# Mutating a minibinder against a DUF768 domain-containing protein

The target was a DUF768 domain-containing protein from Pseudomonadota, and the sequence used may represent one domain of it. Its binding site was largely helical, mixing nonpolar and charged side chains, and also took in a short connecting loop and the loop near the C-terminus.

Target sequence: MTQEDPEKKGRSLELILDAWDTALADGEDPEVIASVAIYAAVADMVDRYGEEAVADFCATLPDRVRNGEFTLRANEP

The binder was a 72-residue minibinder that met the target with two helices and their neighboring loops.

Starting binder sequence: SSRLSGKTPEQQEQVARFVRENRPEIKEKALEVLDLFEESGYFDADDPVVIRAAGQMVTALVVRDLRERLLQ

Folding the sequences together gives this model.
Amino acid sequence: MTQEDPEKKGRSLELILDAWDTALADGEDPEVIASVAIYAAVADMVDRYGEEAVADFCATLPDRVRNGEFTLRANEP
Amino acid sequence: SSRLSGKTPEQQEQVARFVRENRPEIKEKALEVLDLFEESGYFDADDPVVIRAAGQMVTALVVRDLRERLLQ
Repeated sequence: MTQEDPEKKGRSLELILDAWDTALADGEDPEVIASVAIYAAVADMVDRYGEEAVADFCATLPDRVRNGEFTLRANEP
Repeated sequence: SSRLSGKTPEQQEQVARFVRENRPEIKEKALEVLDLFEESGYFDADDPVVIRAAGQMVTALVVRDLRERLLQ
């Protein structure tokens, strides 16, 4: 993986986390922020890739969530 | 209490602090999820839309899991 590619992806993720930090610091309801963020992500992907591709991927999410793929090490039991 | 009743200023601050303090791990997890998007065969991992979606989904799920734990 080239240094340029990881830096571009990392920079994009930092911008997203900056937006989260700002919204949470402003006292926005974390549940509301999380719901809007998931909706926007799905809507943008559907617009870009179509309902079929996104639905197929989303069908895998329940098992991935139960398998801990979205659970941080700091937040594990 | 409500399903997310822990909407006190103190609990909201705990969520904000956790996300801020754990940004490197959240970012690492988002990169892992981005790899899953690519492995599915449907998405381009270099597409800014896909990168943004991975970051938003990971952060949102982390925040919801944390709030559920704090409300216990």

Nothing was measured at the bench; all structures and outcomes were computed predictions. Each round compared one mutation with the parent, meaning the best design up to that point.

## Round 1: V49D

For the binder carrying V49D, predicted association with the target was strongly disfavored relative to the parent. Val49, in binder helix 2, had rested against target Asp44, Met45 and Arg48. Aspartate formed a salt bridge with Arg48 but gave up that packing. Elsewhere, binder Lys7 lost its salt bridge to target Asp29, and binder Gln56 its hydrogen bond to target Trp20.

The new ion pair probably could not repay the cost of removing water from a carboxylate and losing nonpolar contact. Valine stayed.

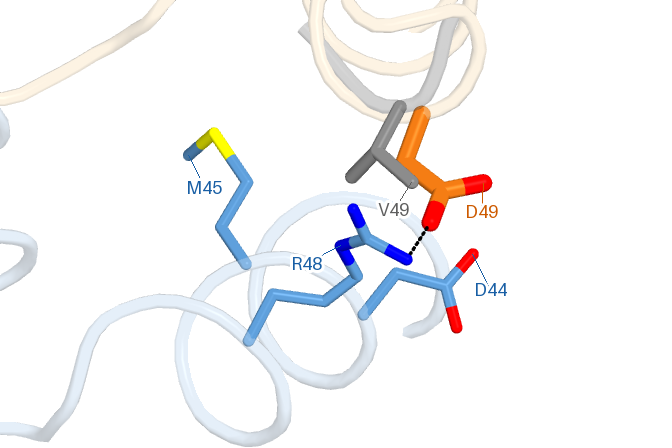
V49D is shown with the old side chain in gray, the new one in orange, and target Asp44, Met45 and Arg48 in blue. The close-ups each come from a single predicted structure, whose polar contacts are dashed; the text goes by what most predictions agree on, which may be fewer bonds.

## Round 2: F43V

Predicted affinity for F43V was severely compromised. Phe43, in the loop between the binder's helices, had nestled among target Met45, Tyr49, Ala53, Val54 and Phe57. With valine, the binder could not be placed reliably on the target. Valine is hydrophobic too, but it was probably too short to fill the space occupied by the ring. The parent was retained.

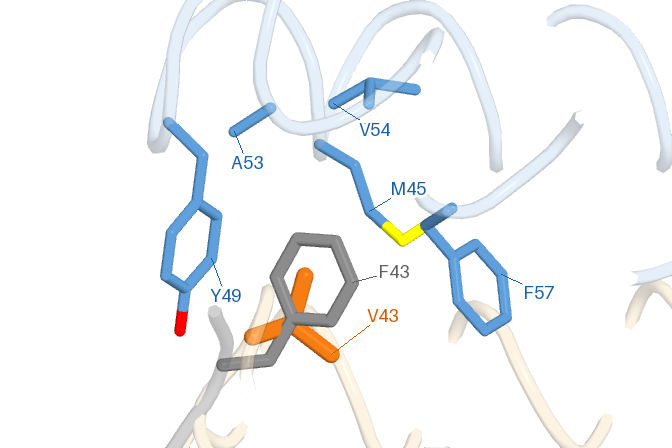
F43V is shown with target Met45, Tyr49, Ala53, Val54 and Phe57.

## Round 3: F43H

Once F43H was introduced, the modelled interaction weakened sharply. Histidine offered a ring to the same target patch around Met45, Tyr49 and Phe57, yet again no trustworthy bound arrangement emerged. Its imidazole is smaller and much more polar than a phenyl ring. Together with the valine result, this suggested that the patch needed both bulk and nonpolar character, and binder Phe43 was kept.

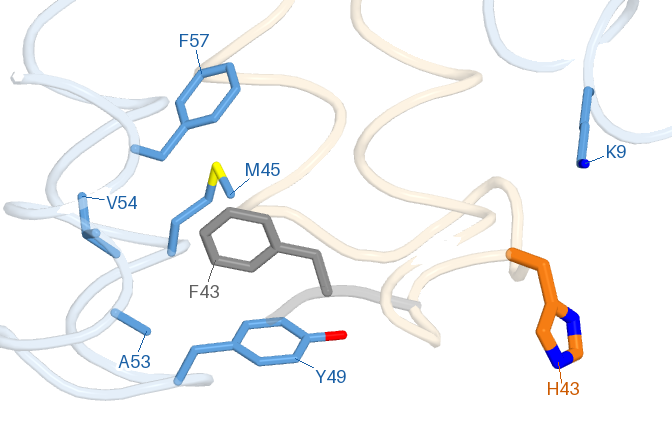
F43H, laid onto the parent's pose, is shown with target Lys9, Met45, Tyr49, Ala53, Val54 and Phe57.

## Round 4: M57F

The computed effect of M57F on binding was strongly negative. Met57, in binder helix 2, had only grazed target Ala41, Phe57 and Leu61, whereas phenylalanine pressed against target Ile38 and Ala41. Distant contacts shifted too. Binder Ala16 and Val19 left target Leu24, and binder Glu25 left target Leu72, while the gains included binder Val19 meeting target Trp20.

The rigid ring may have nudged the binder into a poorer overall fit, despite its closer local contact. Methionine remained.

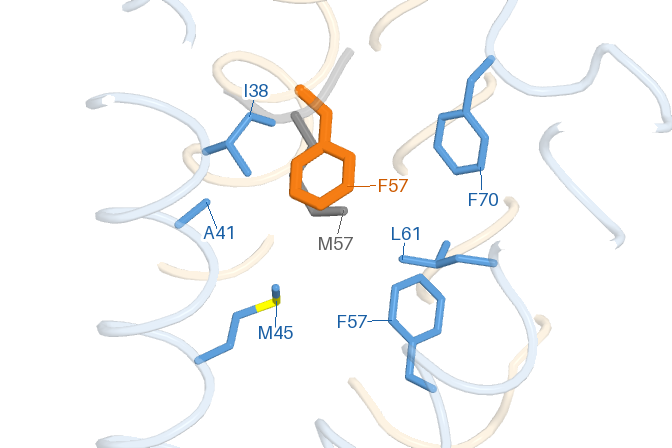
M57F is shown with target Ile38, Ala41, Met45, Phe57, Leu61 and Phe70.

## Round 5: A60T

The A60T variant lost a great deal of predicted affinity. Ala60, in binder helix 2, had tucked its methyl group against target Trp20, Ala34 and Ile38. The threonine variant had no dependable placement from which to read contacts. Threonine adds a branch and a hydroxyl close to the backbone and suits helices less well, so crowding, buried polarity or helix strain could each have contributed. The mutation was dropped.

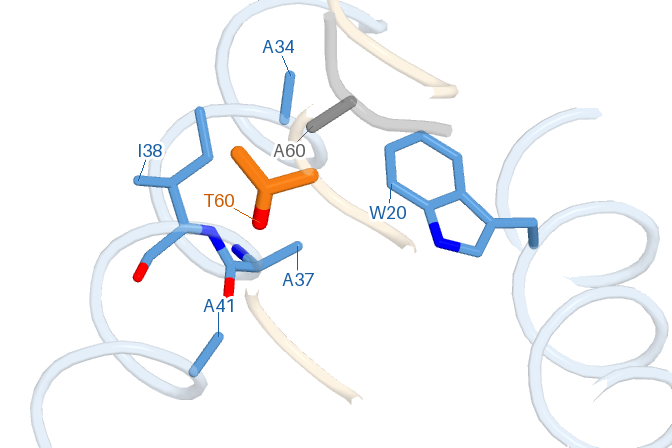
A60T, laid onto the parent's pose, is shown with target Trp20, Ala34, Ala37, Ile38 and Ala41.

## Round 6: D46A

D46A was predicted to leave binding essentially unchanged. Asp46, in the binder's central loop, had formed a salt bridge with target Lys9, which alanine merely brushed. Binder Arg64 also stopped packing against target Glu31, and binder Arg67 lost its salt bridge to target Asp29. These ion pairs apparently contributed little, as is common where water competes for the charges. With no advantage to the variant, the parent stood.

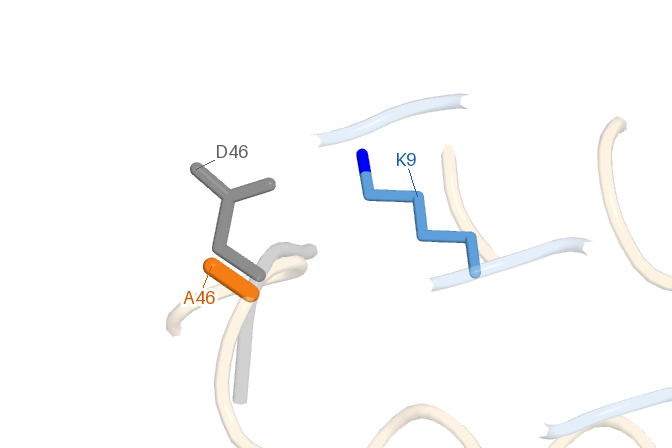
D46A is shown with target Lys9.

## Round 7: L66Y

For the binder carrying L66Y, computed association was favored over that of the parent. Leu66, in binder helix 2, had made no lasting contact with the target, while tyrosine reached target Asn75 near the C-terminus. Binder Ile26 switched from target Leu72 to Leu17, and binder Val63 and Arg67 lost, respectively, packing with target Pro30 and a salt bridge with target Asp29.

The longer side chain may have helped by extending the edge of the interface, where tyrosine can pack while leaving its hydroxyl in water. L66Y was carried forward.

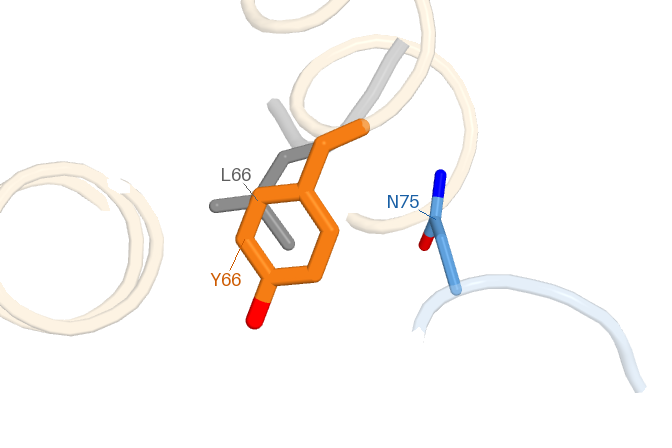
L66Y is shown with target Asn75.

## Round 8: R23W

Expected affinity for R23W was compromised relative to the new parent. Arg23, in binder helix 1, had formed salt bridges with target Glu14, Asp18 and Asp21 and hydrogen bonds to the backbone of Glu14 and Leu17. Tryptophan lay against target Leu13, Glu14, Ile16 and Leu17 and hydrogen-bonded to Glu14. Binder Arg20 picked up a salt bridge to target Asp21, but binder Val19, Ile26 and Lys27 each lost packing.

A positive charge seemed to suit this acidic stretch better than a large neutral ring did. Arginine was kept.

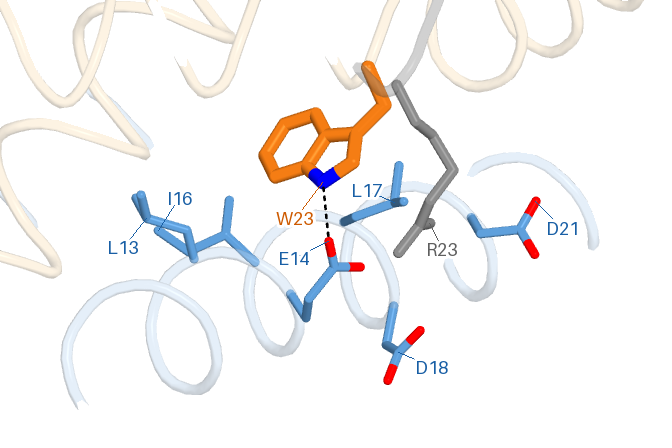
R23W is shown with target Leu13, Glu14, Ile16, Leu17, Asp18 and Asp21.

## Round 9: V50E

Once V50E was introduced, the predicted interaction became far weaker. Val50, in binder helix 2, had leaned on target Met45 and Tyr49, and with glutamate the arrangement of the complex became uncertain. As in round 1, an acid had replaced a valine beside target Met45. A charge was probably costly against this largely nonpolar surface, and the parent was retained.

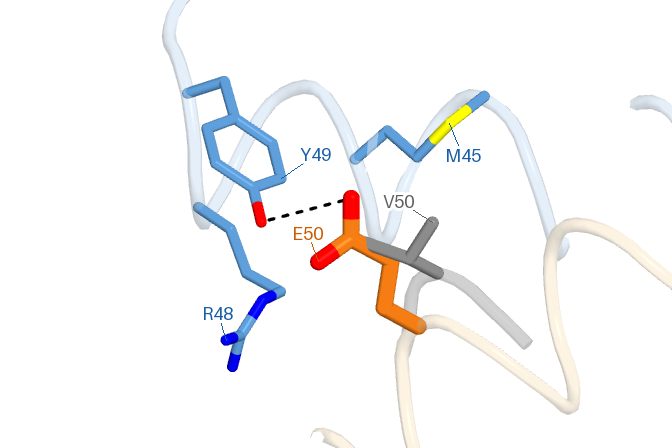
V50E is shown with target Met45, Arg48 and Tyr49.

## Round 10: Q56I

The modelled effect of Q56I on binding was strongly negative. Gln56, in binder helix 2, had lain against target Ile16 and Ala37 while hydrogen-bonding to target Trp20. Isoleucine preserved that packing and reached target Ala41, but it could not form the hydrogen bond, and binder Ala53 lost its own contact with Ala41. Depriving the tryptophan's ring NH of a partner may have outweighed the added nonpolar contact. Glutamine stayed.

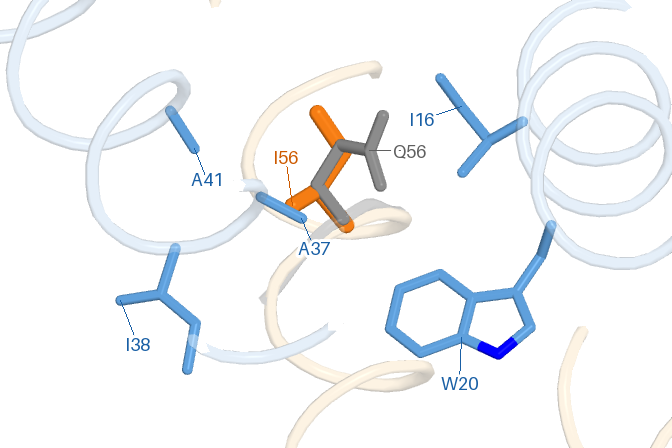
Q56I is shown with target Ile16, Trp20, Ala37, Ile38 and Ala41.

## Round 11: R3Q

The R3Q variant kept about the same predicted affinity as the parent. Position 3 lay in the binder's N-terminal loop, where neither arginine nor glutamine engaged the target consistently. Elsewhere, binder Arg64 gained a hydrogen bond to target Ser35, and binder Phe18 lost contact with target Asn75. The result fitted a position outside the interface, and the mutation was not adopted.

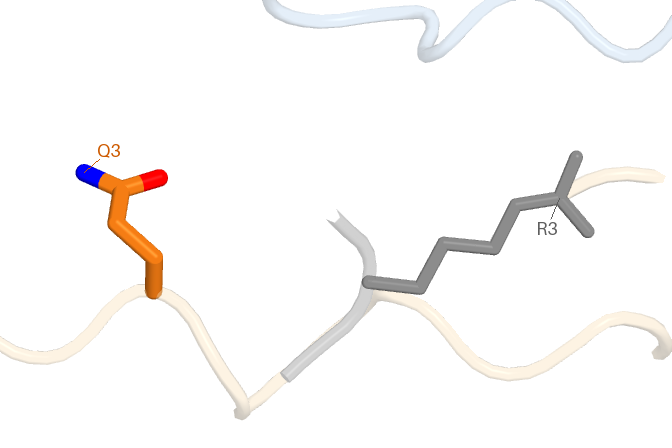
R3Q is shown with the parent laid onto the variant's pose and no target residue near enough to draw.

## Round 12: Q56L

Q56L was predicted to weaken binding. Like isoleucine, leucine at this helix 2 position contacted target Ile16, Ala37 and Ala41 and forfeited the hydrogen bond to target Trp20. Binder Val15 also gained contact with target Leu24.

The missing hydrogen bond was thus a plausible cause of both losses. Leucine may have cost less because it suits helices better than beta-branched isoleucine and left the packing of binder Ala53 intact. The parent again stood.

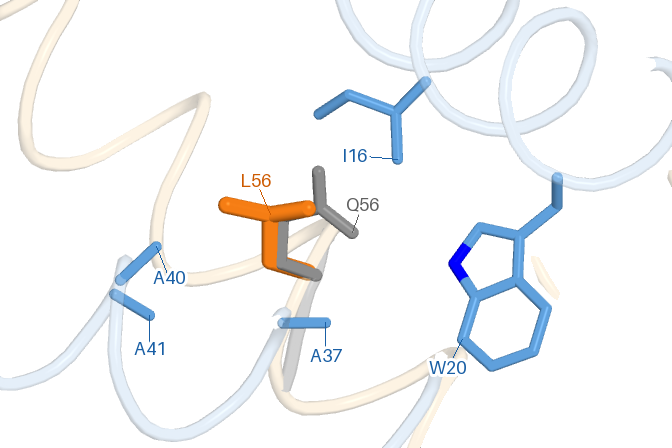
Q56L is shown with target Ile16, Trp20, Ala37, Ala40 and Ala41.

## Round 13: F37M

For the binder carrying F37M, predicted association was more favorable than for the parent. Phe37, in binder helix 1, had sat against target Met45 and Phe57, and methionine kept the same partners. Around it, binder Val33 and Met57 settled onto target Phe57 and binder Lys29 onto target Phe70. Binder Phe43 lost contact with target Met45, as did binder Phe18 with target Asn75.

The slimmer, more flexible side chain probably let its neighbors close around the target's aromatic rings. F37M joined L66Y in the parent.

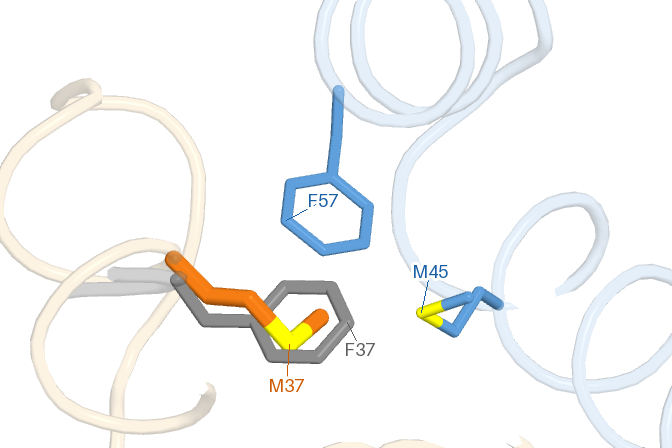
F37M is shown with target Met45 and Phe57.

## Round 14: Y42V

Computed affinity for Y42V was essentially unaltered. Tyr42, in the binder's central loop, had rested on target Ala53 and Asp56 and hydrogen-bonded to the latter. Valine only skimmed target Tyr49 and Ala53, and binder Lys29 lost contact with target Phe70.

The tyrosine's contacts were apparently dispensable, perhaps because they lay toward the rim, whereas valine had been very costly at neighboring binder position 43. The parent kept its tyrosine.

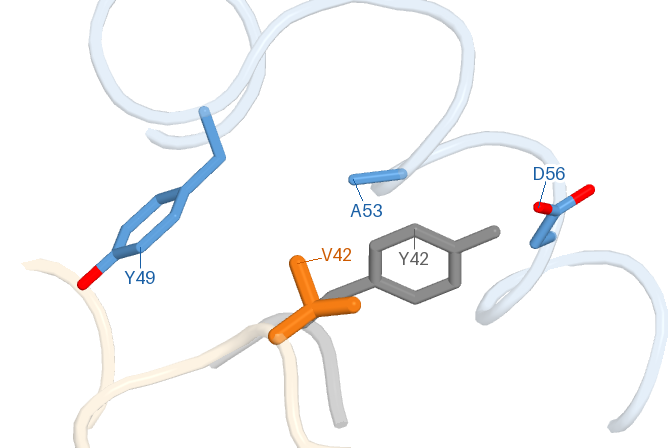
Y42V is shown with target Tyr49, Ala53 and Asp56.

## Round 15: D65Y

Once D65Y was introduced, the computed interaction weakened greatly. Asp65, in binder helix 2, had touched target Phe70 and Thr71 and hydrogen-bonded to Thr71. The tyrosine variant yielded no reliable model of the complex. A short hydrogen-bond acceptor probably fitted against the target's C-terminal loop in a way that a bulky ring could not. Aspartate remained.

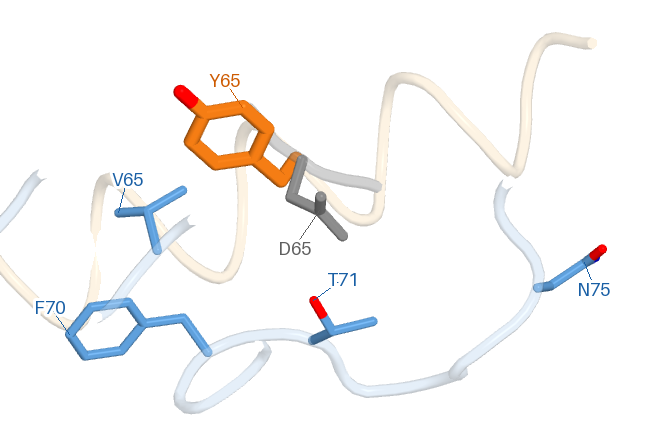
D65Y is shown with target Val65, Phe70, Thr71 and Asn75.

## Round 16: E25D

The predicted effect of E25D on binding was strongly negative. In the parent, Glu25 of binder helix 1 had made only glancing contact with target Leu72, yet with aspartate the binder's position could not be established. The contacts did not explain so large a loss. Aspartate keeps the charge but is a poorer helix former, so an effect on the binder's own fold was one possibility. The mutation was discarded.

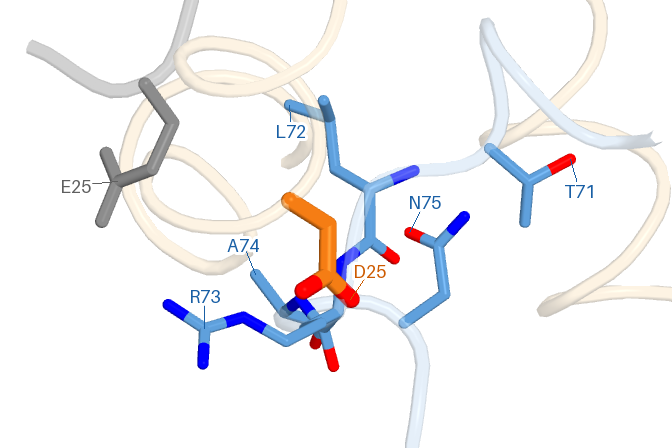
E25D, laid onto the parent's pose, is shown with target Thr71, Leu72, Arg73, Ala74 and Asn75.

## Round 17: K7L

The K7L variant gained predicted affinity over the parent. Lys7, in the binder's N-terminal loop, had lain against target Asp29 and formed a salt bridge with it. Leucine rested on target Pro30 instead. Binder Arg67 gained contact with target Glu31, while binder Leu36 lost contact with target Arg64.

Covering the nonpolar proline ring may have been worth more than an ion pair that tied down a flexible lysine. K7L was kept.

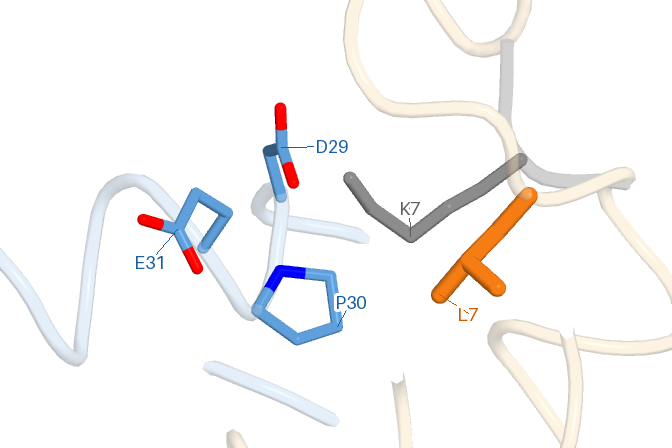
K7L is shown with target Asp29, Pro30 and Glu31.

## The final design: K7L+F37M+L66Y

The best design of the series carried K7L+F37M+L66Y. It was predicted to bind far better than the starting design, and its interface was modelled with confidence.

Final binder sequence: SSRLSGLTPEQQEQVARFVRENRPEIKEKALEVLDLMEESGYFDADDPVVIRAAGQMVTALVVRDYRERLLQ

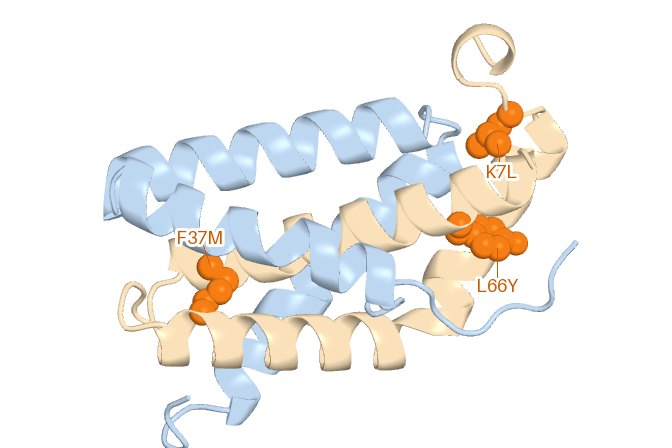
The final complex is shown with the target in pale blue, the binder in pale orange, and the side chains of K7L+F37M+L66Y as orange spheres.

## What this target wanted from a binder

The predictions favored well-fitted nonpolar side chains against the target surface around Met45, Tyr49 and Phe57. On the binder, this meant a large nonpolar ring at position 43, valines at 49 and 50, and flexible methionines at 37 and 57. Beside target Trp20, they favored the small binder Ala60 and the hydrogen-bonding Gln56.

Farther out, the models preferred binder Arg23 facing the target's acidic Glu14, Asp18 and Asp21, binder Asp65 beside target Thr71, and binder Leu7 on target Pro30. They also preferred binder Glu25 and Tyr66, for less certain reasons, since the former had little contact and the latter's contact with target Asn75 was not evident in the final complex. Binder positions 3, 42 and 46 tolerated the substitutions tried.

The predictions argued against acids at binder positions 49 and 50, smaller or more polar residues at 43, extra bulk at 57, 60 and 65, and aspartate at 25. They also disfavored trading the polar contacts of binder Arg23 or Gln56 for more nonpolar packing.